The target is UPF0102 protein NCTC13150_00934 from Urinicoccus.

Target sequence: MNHISFGARGEEIAANYLSNLGYKILRRNYKNSIGELDIIALDGITLVVVEVKTRKNDRYGHAFEAVHESKQRKIKDTTLLFLQEEGNRFLECRFDVIEVYPYREKQCNHFIDAFW

Starting minibinder: MDERLVVVAQYDARRGVARVLLYDEDDFRRGRLDRPRGTWTATLDADGDRTVRSRADDPRTLRVLRDFYLLFLPLFAALGRRRRVLYVRPVTIR

Computed backbone of the complex, before any changes:
Amino acid sequence: MNHISFGARGEEIAANYLSNLGYKILRRNYKNSIGELDIIALDGITLVVVEVKTRKNDRYGHAFEAVHESKQRKIKDTTLLFLQEEGNRFLECRFDVIEVYPYREKQCNHFIDAFW
Amino acid sequence: MDERLVVVAQYDARRGVARVLLYDEDDFRRGRLDRPRGTWTATLDADGDRTVRSRADDPRTLRVLRDFYLLFLPLFAALGRRRRVLYVRPVTIR
């Protein structure tokens, strides 16, 4: 582990951010036959699937970059198979986005309930 | 003669939408989720009126949709304060 990719660093920051908010991290870099999920966590009883977007610099002139519809579908479908594998232990579900700026004072912009 | 399906139930309190979807189990496992065998959708419009729509490939599928909708209706009412629910269950029909 001598070299951590830029994206993996961003996911670590996001996971620590969520843990500091009191979320319980269930999975990181989860993968199944349909796709991949960056972070799966619990906010109380709510299953939260978090897509992490890591940025090197401030996004002057950019608004929040939404997750493309095809990516949203892939995330949702991957989550459905995860839920089946877990035996429907989780009923309430939410999809969040975290934008991570590793080199800023405020590193995480957390967009709760960013898509469905 | 037995058909293996997967029931997906979805509830979105923000949009006032509840859905029950039936997929062929093989399609579900392979991520082919654009082709449900049937759907049941309930929406609450701006005036508070409830619109219900359904589509099913055949009468057996429609009956399964109705049974799961009736099962979930009191649950969705009780979960009205929850924001979003996903539920997934394999079922077999004859």
């Amino acid at each position: 582990m001598n070299h951590i990719s830029f994206g993996a660093r961003g996911e670590e920051i996001a996971a620590n951010y969520l843990s500091n908010l009191g979320y319980k991290i269930l999975r990181r870099n989860y993968k199944n036959s349909i796709g991949e999920l960056d972070i799966i966590a619990l906010d109380g009883i709510t299953l939260v699937v978090v897509e992490v977007k890591t940025r090197k610099n401030d996004r002057y002139g950019h608004a929040f970059e939404a997750v493309h519809e095809s990516k949203q579908r892939k995330i949702k479908d991957t989550t459905l198979l995860f839920l089946q594998e877990e035996g429907n232990r989780f009923l309430e579900c939410r999809f969040d986005v975290i934008e991570v700026y590793p080199y800023r004072e405020k590193q995480c912009n957390h967009f709760i309930d960013a898509f469905w | 003669m037995d058909e293996r399906l997967v029931v997906v139930a979805q509830y979105d309190a923000r949009r006032g939408v509840a859905r029950v979807l039936l997929y062929d189990e093989d399609d579900f496992r392979r991520g082919r989720l654009d082709r449900p065998r049937g759907t049941w959708t309930a929406t609450l419009d701006a005036d508070g009126d409830r619109t219900v729509r359904s589509r099913a490939d055949d009468p057996r599928t429609l009956r399964v949709l109705r049974d799961f909708y009736l099962l979930f209706l009191p649950l969705f009412a009780a979960l009205g304060r929850r924001r979003r629910v996903l539920y997934v269950r394999p079922v077999t029909i004859r």

All structures and binding effects described here are predicted by computation, and none has been measured.

## Variant 1

R82V/R83V ranks worse than the parent, here the starting design. In the parent, binder loop residues Arg82 and Arg83 both contact target Glu92, and Arg83 forms a salt bridge with target Asp113. The variant has no reliable placement, plausibly because short, neutral valines cannot complement this acidic patch.

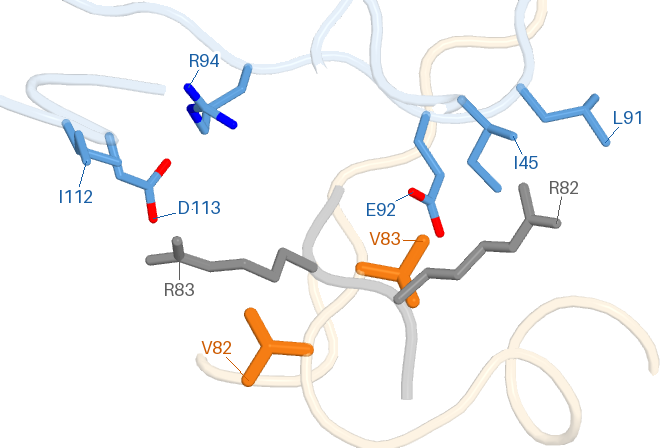
R82V/R83V near target Glu92 and Asp113, with old side chains gray, new ones orange and target residues blue. The close-ups each come from a single predicted structure, whose polar contacts are dashed; the description keeps to bonds found in a majority of the models.

## Variant 2

F28Y/V88T ranks far lower, with an uncertain binding mode. Binder Phe28 normally rests against Leu80, Leu81 and Gln84 of a target helix, and binder Val88 against Leu80 and Gln84. Each mutation brings a hydroxyl to this largely hydrophobic surface, where burying it could be costly, but either could be responsible.

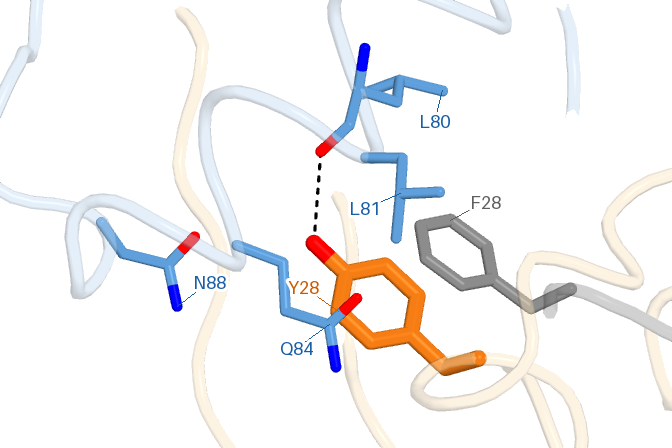
F28Y beside target Leu80, Leu81 and Gln84.

## Variant 3

V8W/R14K/R83M is predicted to weaken binding greatly. The parent's Val8 touches target Leu80, while its Arg14 and Arg83 pair with target Asp113. Tryptophan may crowd the first site, and the other mutations shorten one cationic side chain and remove another. With no dependable model of the complex, these remain guesses.

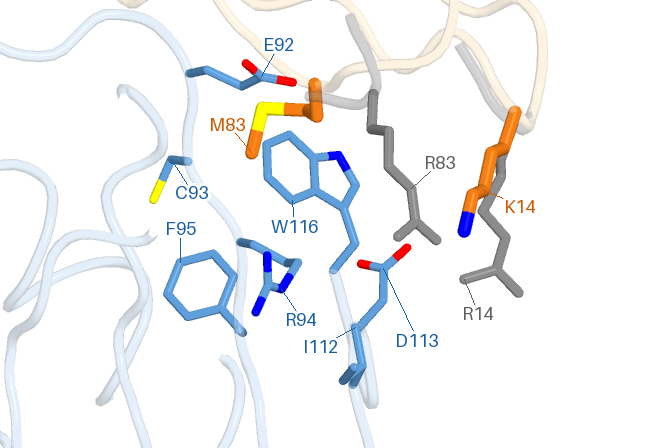
R83M and R14K near target Glu92 and Asp113, with the variant laid onto the parent's pose.

## Variant 4

D12K/R14N is computed to be unfavorable and leaves the binder's position unresolved. Binder Asp12 only grazes target Trp116, whereas Arg14 has a salt bridge to target Asp113 that asparagine cannot make. Losing that pair is a likely cost, although the charge reversal at 12 may also matter.

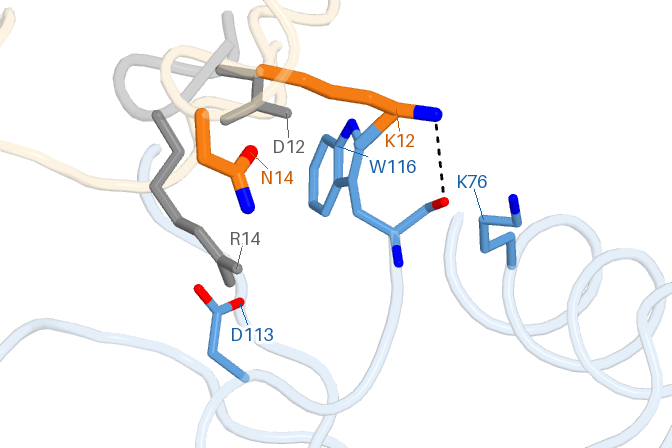
D12K/R14N near target Asp113 and Trp116.

## Variant 5

V88A ranks better and becomes the parent. On the binder's last strand, Ala88 keeps valine's contact with target Leu80 and its backbone hydrogen bond to target Asn88, but eases away from target Gln84. Binder Leu86 trades target Leu83 for Lys76, and binder Tyr87 loses contact with target Leu91. The smaller side chain may let the strand settle more comfortably against the target helix.

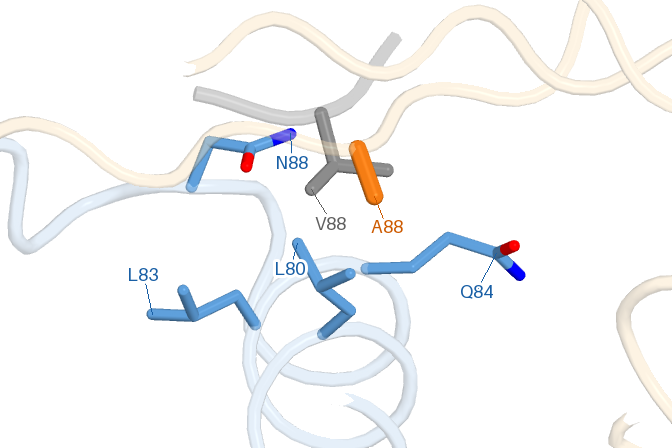
V88A beside target Leu80, Gln84 and Asn88.

## Variant 6

G31M/L86Y ranks much worse, and no convincing complex emerges. The parent's Leu86 nestles among target Lys76, Leu80, Cys93, Phe95 and Trp116, a mostly nonpolar pocket that tyrosine may overfill. Binder Gly31 merely brushes target Ile34, but replacing a flexible glycine could also strain its loop.

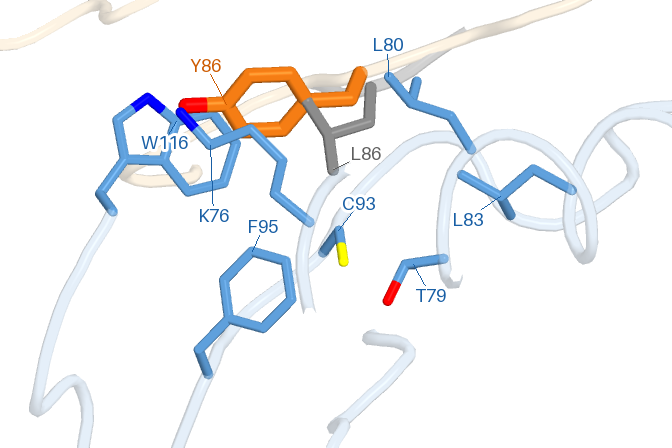
L86Y among target Leu80, Phe95 and Trp116, with the variant laid onto the parent's pose.

## Variant 7

V85A/P90T is predicted to strengthen binding, and both mutations are carried forward. Binder Ala85 still touches target Leu91, as valine did. Where binder Pro90 simply leaned on target Gln84, Thr90 hydrogen-bonds to it. Binder Leu86 also regains a backbone hydrogen bond with target Leu91 seen in the starting design. These bonds could explain the gain, though neither mutation is tested alone.

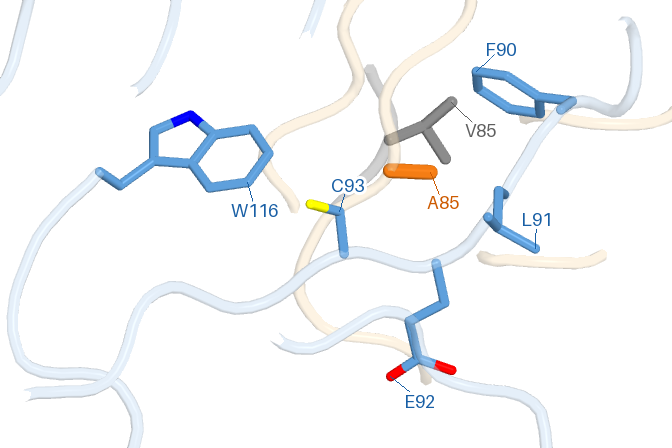
V85A beside target Leu91 and Glu92.

## Variant 8

G31F/L86I/Y87F is computed to be strongly unfavorable, with no trustworthy pose. Isoleucine branches closer to the backbone than leucine and may fit binder Leu86's pocket poorly. Binder Tyr87, which lies against target Asn88, loses its hydroxyl. As in variant 6, the binder's Gly31 and Leu86 change together, so their effects cannot be separated.

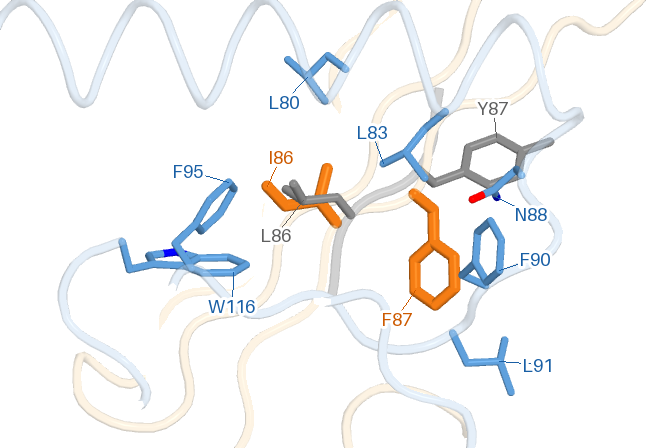
L86I and Y87F near target Leu80, Asn88 and Phe95.

## Variant 9

F72L/A77R/L79M ranks higher and is the new parent. Binder helix positions 72 and 77 make no lasting target contact before or after. In the following loop, Leu79 makes none either, but Met79 reaches target Leu91 and Glu92. Methionine's longer, flexible chain plausibly extends the interface, although the helix mutations could contribute indirectly.

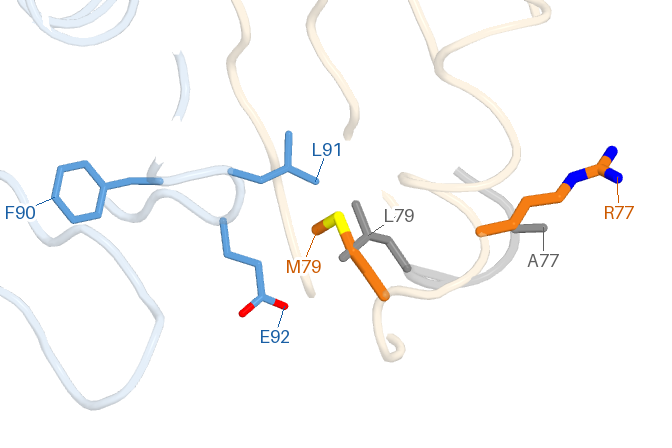
L79M and A77R near target Phe90, Leu91 and Glu92.

## Variant 10

With G80P/Y87Q, the design ranks far lower. Binder Gln87 exchanges tyrosine's contact with target Asn88 for a hydrogen bond to the target Phe90 backbone and contact with Leu91. Binder position 80 stays off the target, but neighboring Met79 loses target Glu92, perhaps because proline constrains the loop. The new hydrogen bond is evidently not enough to compensate.

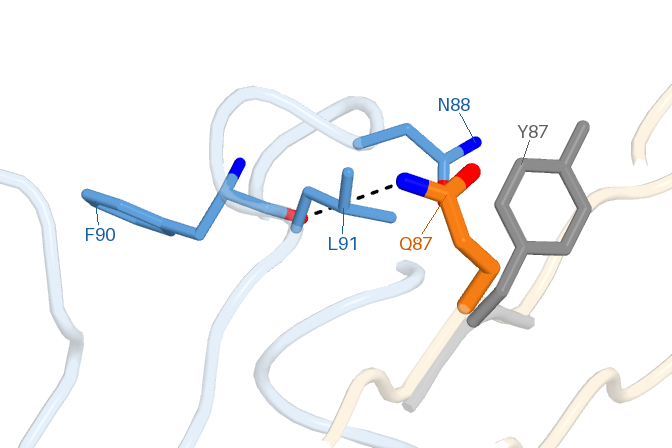
Y87Q beside target Asn88, Phe90 and Leu91.

## Variant 11

R55E leaves the ranking essentially unchanged and is not kept. Neither side chain at this binder strand position engages the target, which probably explains why a charge reversal is tolerated. Binder Leu75 picks up contact with target Leu91, without apparent benefit.

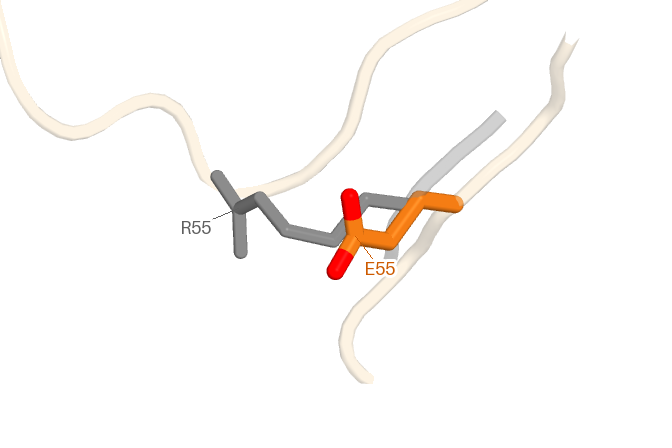
R55E, with no target residue close enough to be drawn.

## Variant 12

L33Y is predicted to weaken binding. Tyrosine at this binder loop position lies against target Asp77, just as leucine does. Elsewhere, binder Arg29 gains a hydrogen bond to target Gln84, and binder Leu75 and Tyr87 gain contact with target Leu91. The contacts do not explain the decline.

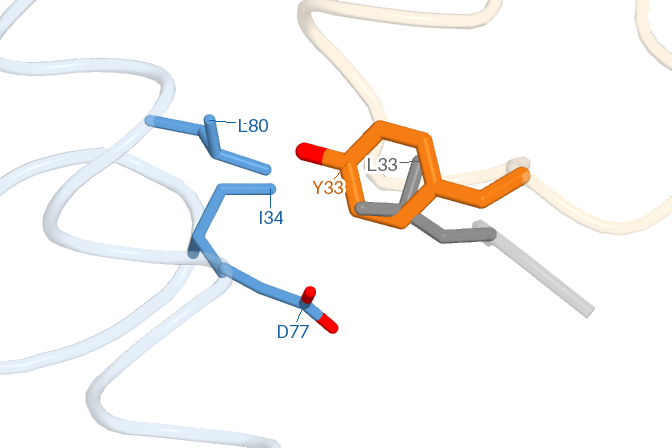
L33Y near target Ile34, Asp77 and Leu80.

## Variant 13

V8T/L75A/Y87Q ranks about level with the parent, which stays in place. Binder Thr8 preserves valine's contact with target Leu80, and Ala75, like leucine, only skims target Leu91. Binder Gln87 again gives up target Asn88 for a hydrogen bond to the target Phe90 backbone.

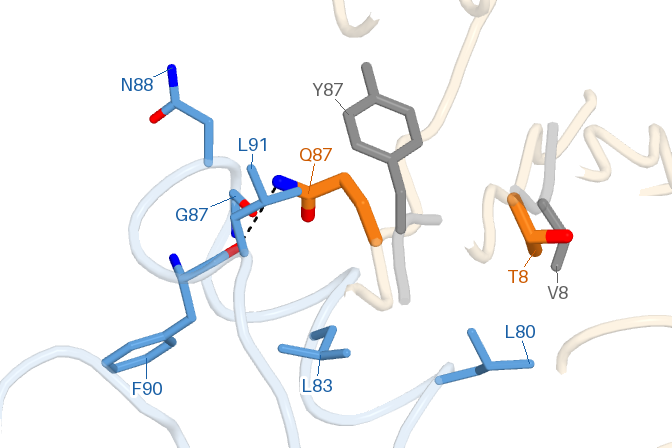
Y87Q and V8T near target Leu80, Asn88 and Phe90.

## Variant 14

V8T/Y87Q ranks far worse than the parent. Binder Thr8 still touches target Leu80, while Gln87 contacts target Asn88 and Leu91 without the bond to Phe90. Binder Ala88 loses a contact with target Gln84 that the current parent has. Only L75A distinguishes variant 13 from this one, so it appears to offset the penalty, though its faint target contact does not show how.

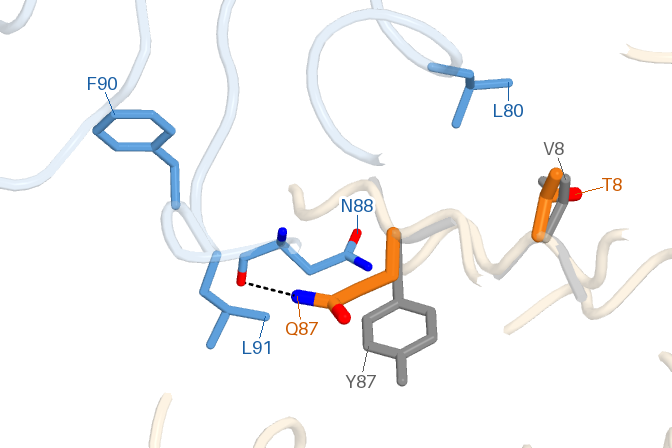
Y87Q and V8T near target Leu80, Asn88 and Leu91.

## Variant 15

R84H is computed to be roughly neutral and is not adopted. Binder His84 retains arginine's backbone pairing with target Cys93 and its contact with Trp116, while the salt bridge to target Asp113 becomes a hydrogen bond. Binder Arg14 adds a bond to the Asp113 backbone, and binder Arg29 and Leu75 reach target Gln84 and Leu91, respectively. A full positive charge seems dispensable at 84 when these interactions are available.

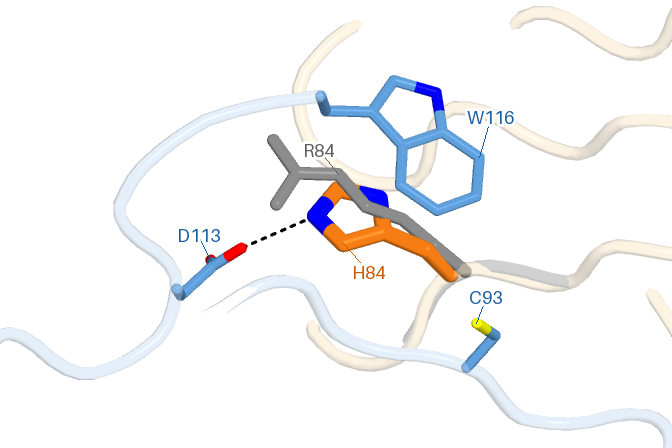
R84H beside target Cys93, Asp113 and Trp116.

## Variant 16

Y87Q alone ranks far lower. Binder Gln87 touches target Leu91 but loses tyrosine's contact with Asn88. This mutation could therefore account for the declines in variants 10 and 14 without help from G80P or V8T. The broad aromatic ring probably suits this target loop better than a flexible amide, although variant 13 shows that the cost depends on context.

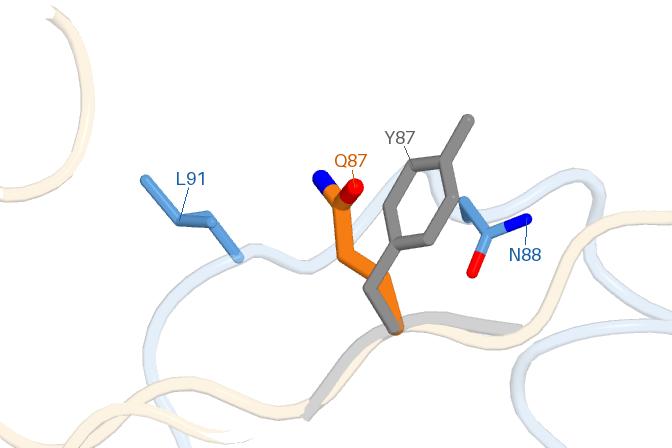
Y87Q beside target Asn88 and Leu91.

## What the target wants

The best design is variant 9, carrying F72L/A77R/L79M/V85A/V88A/P90T. It ranks far higher than the start and has a confidently predicted interface.

Final sequence: MDERLVVVAQYDARRGVARVLLYDEDDFRRGRLDRPRGTWTATLDADGDRTVRSRADDPRTLRVLRDFYLLLLPLFRAMGRRRRALYARTVTIR

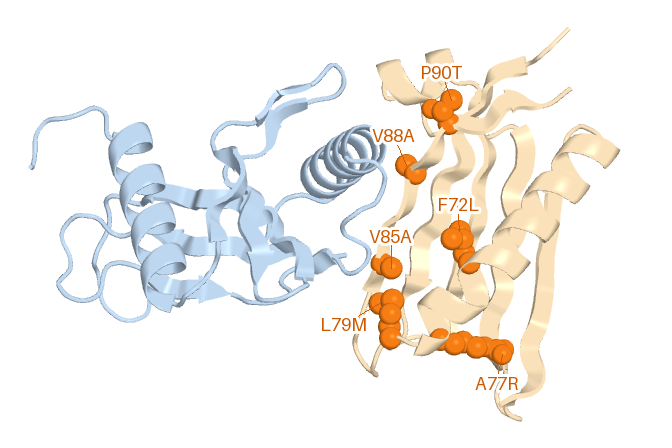
The whole final complex, with the target pale blue, the binder pale orange and side chains that differ from the start as orange spheres.

The predictions favor a binder strand whose backbone pairs with target Cys93 and Leu91, through binder positions 84 and 86. Along it, they favor Leu86 in the pocket lined by target Leu80, Phe95 and Trp116, Tyr87 against target Asn88, and a small alanine at 88. Binder Val8 and Phe28 add hydrophobic cover around target Leu80. Binder Ala85 and Met79 on target Leu91, and Thr90 bonding to target Gln84, all belong to improved variants, though none is tested alone.

The target's acidic patch appears to suit cationic partners, with binder Arg14 and Arg84 pairing with Asp113 and Arg83 now with Glu92. Histidine is tolerated at 84.

The clearest mutations to avoid are Y87Q, unless accompanied by L75A, and L33Y. Evidence from combined mutations also argues against replacing Leu86 or Gly31, removing the loop arginines, placing tryptophan at 8, or adding hydroxyls at 28 and 88.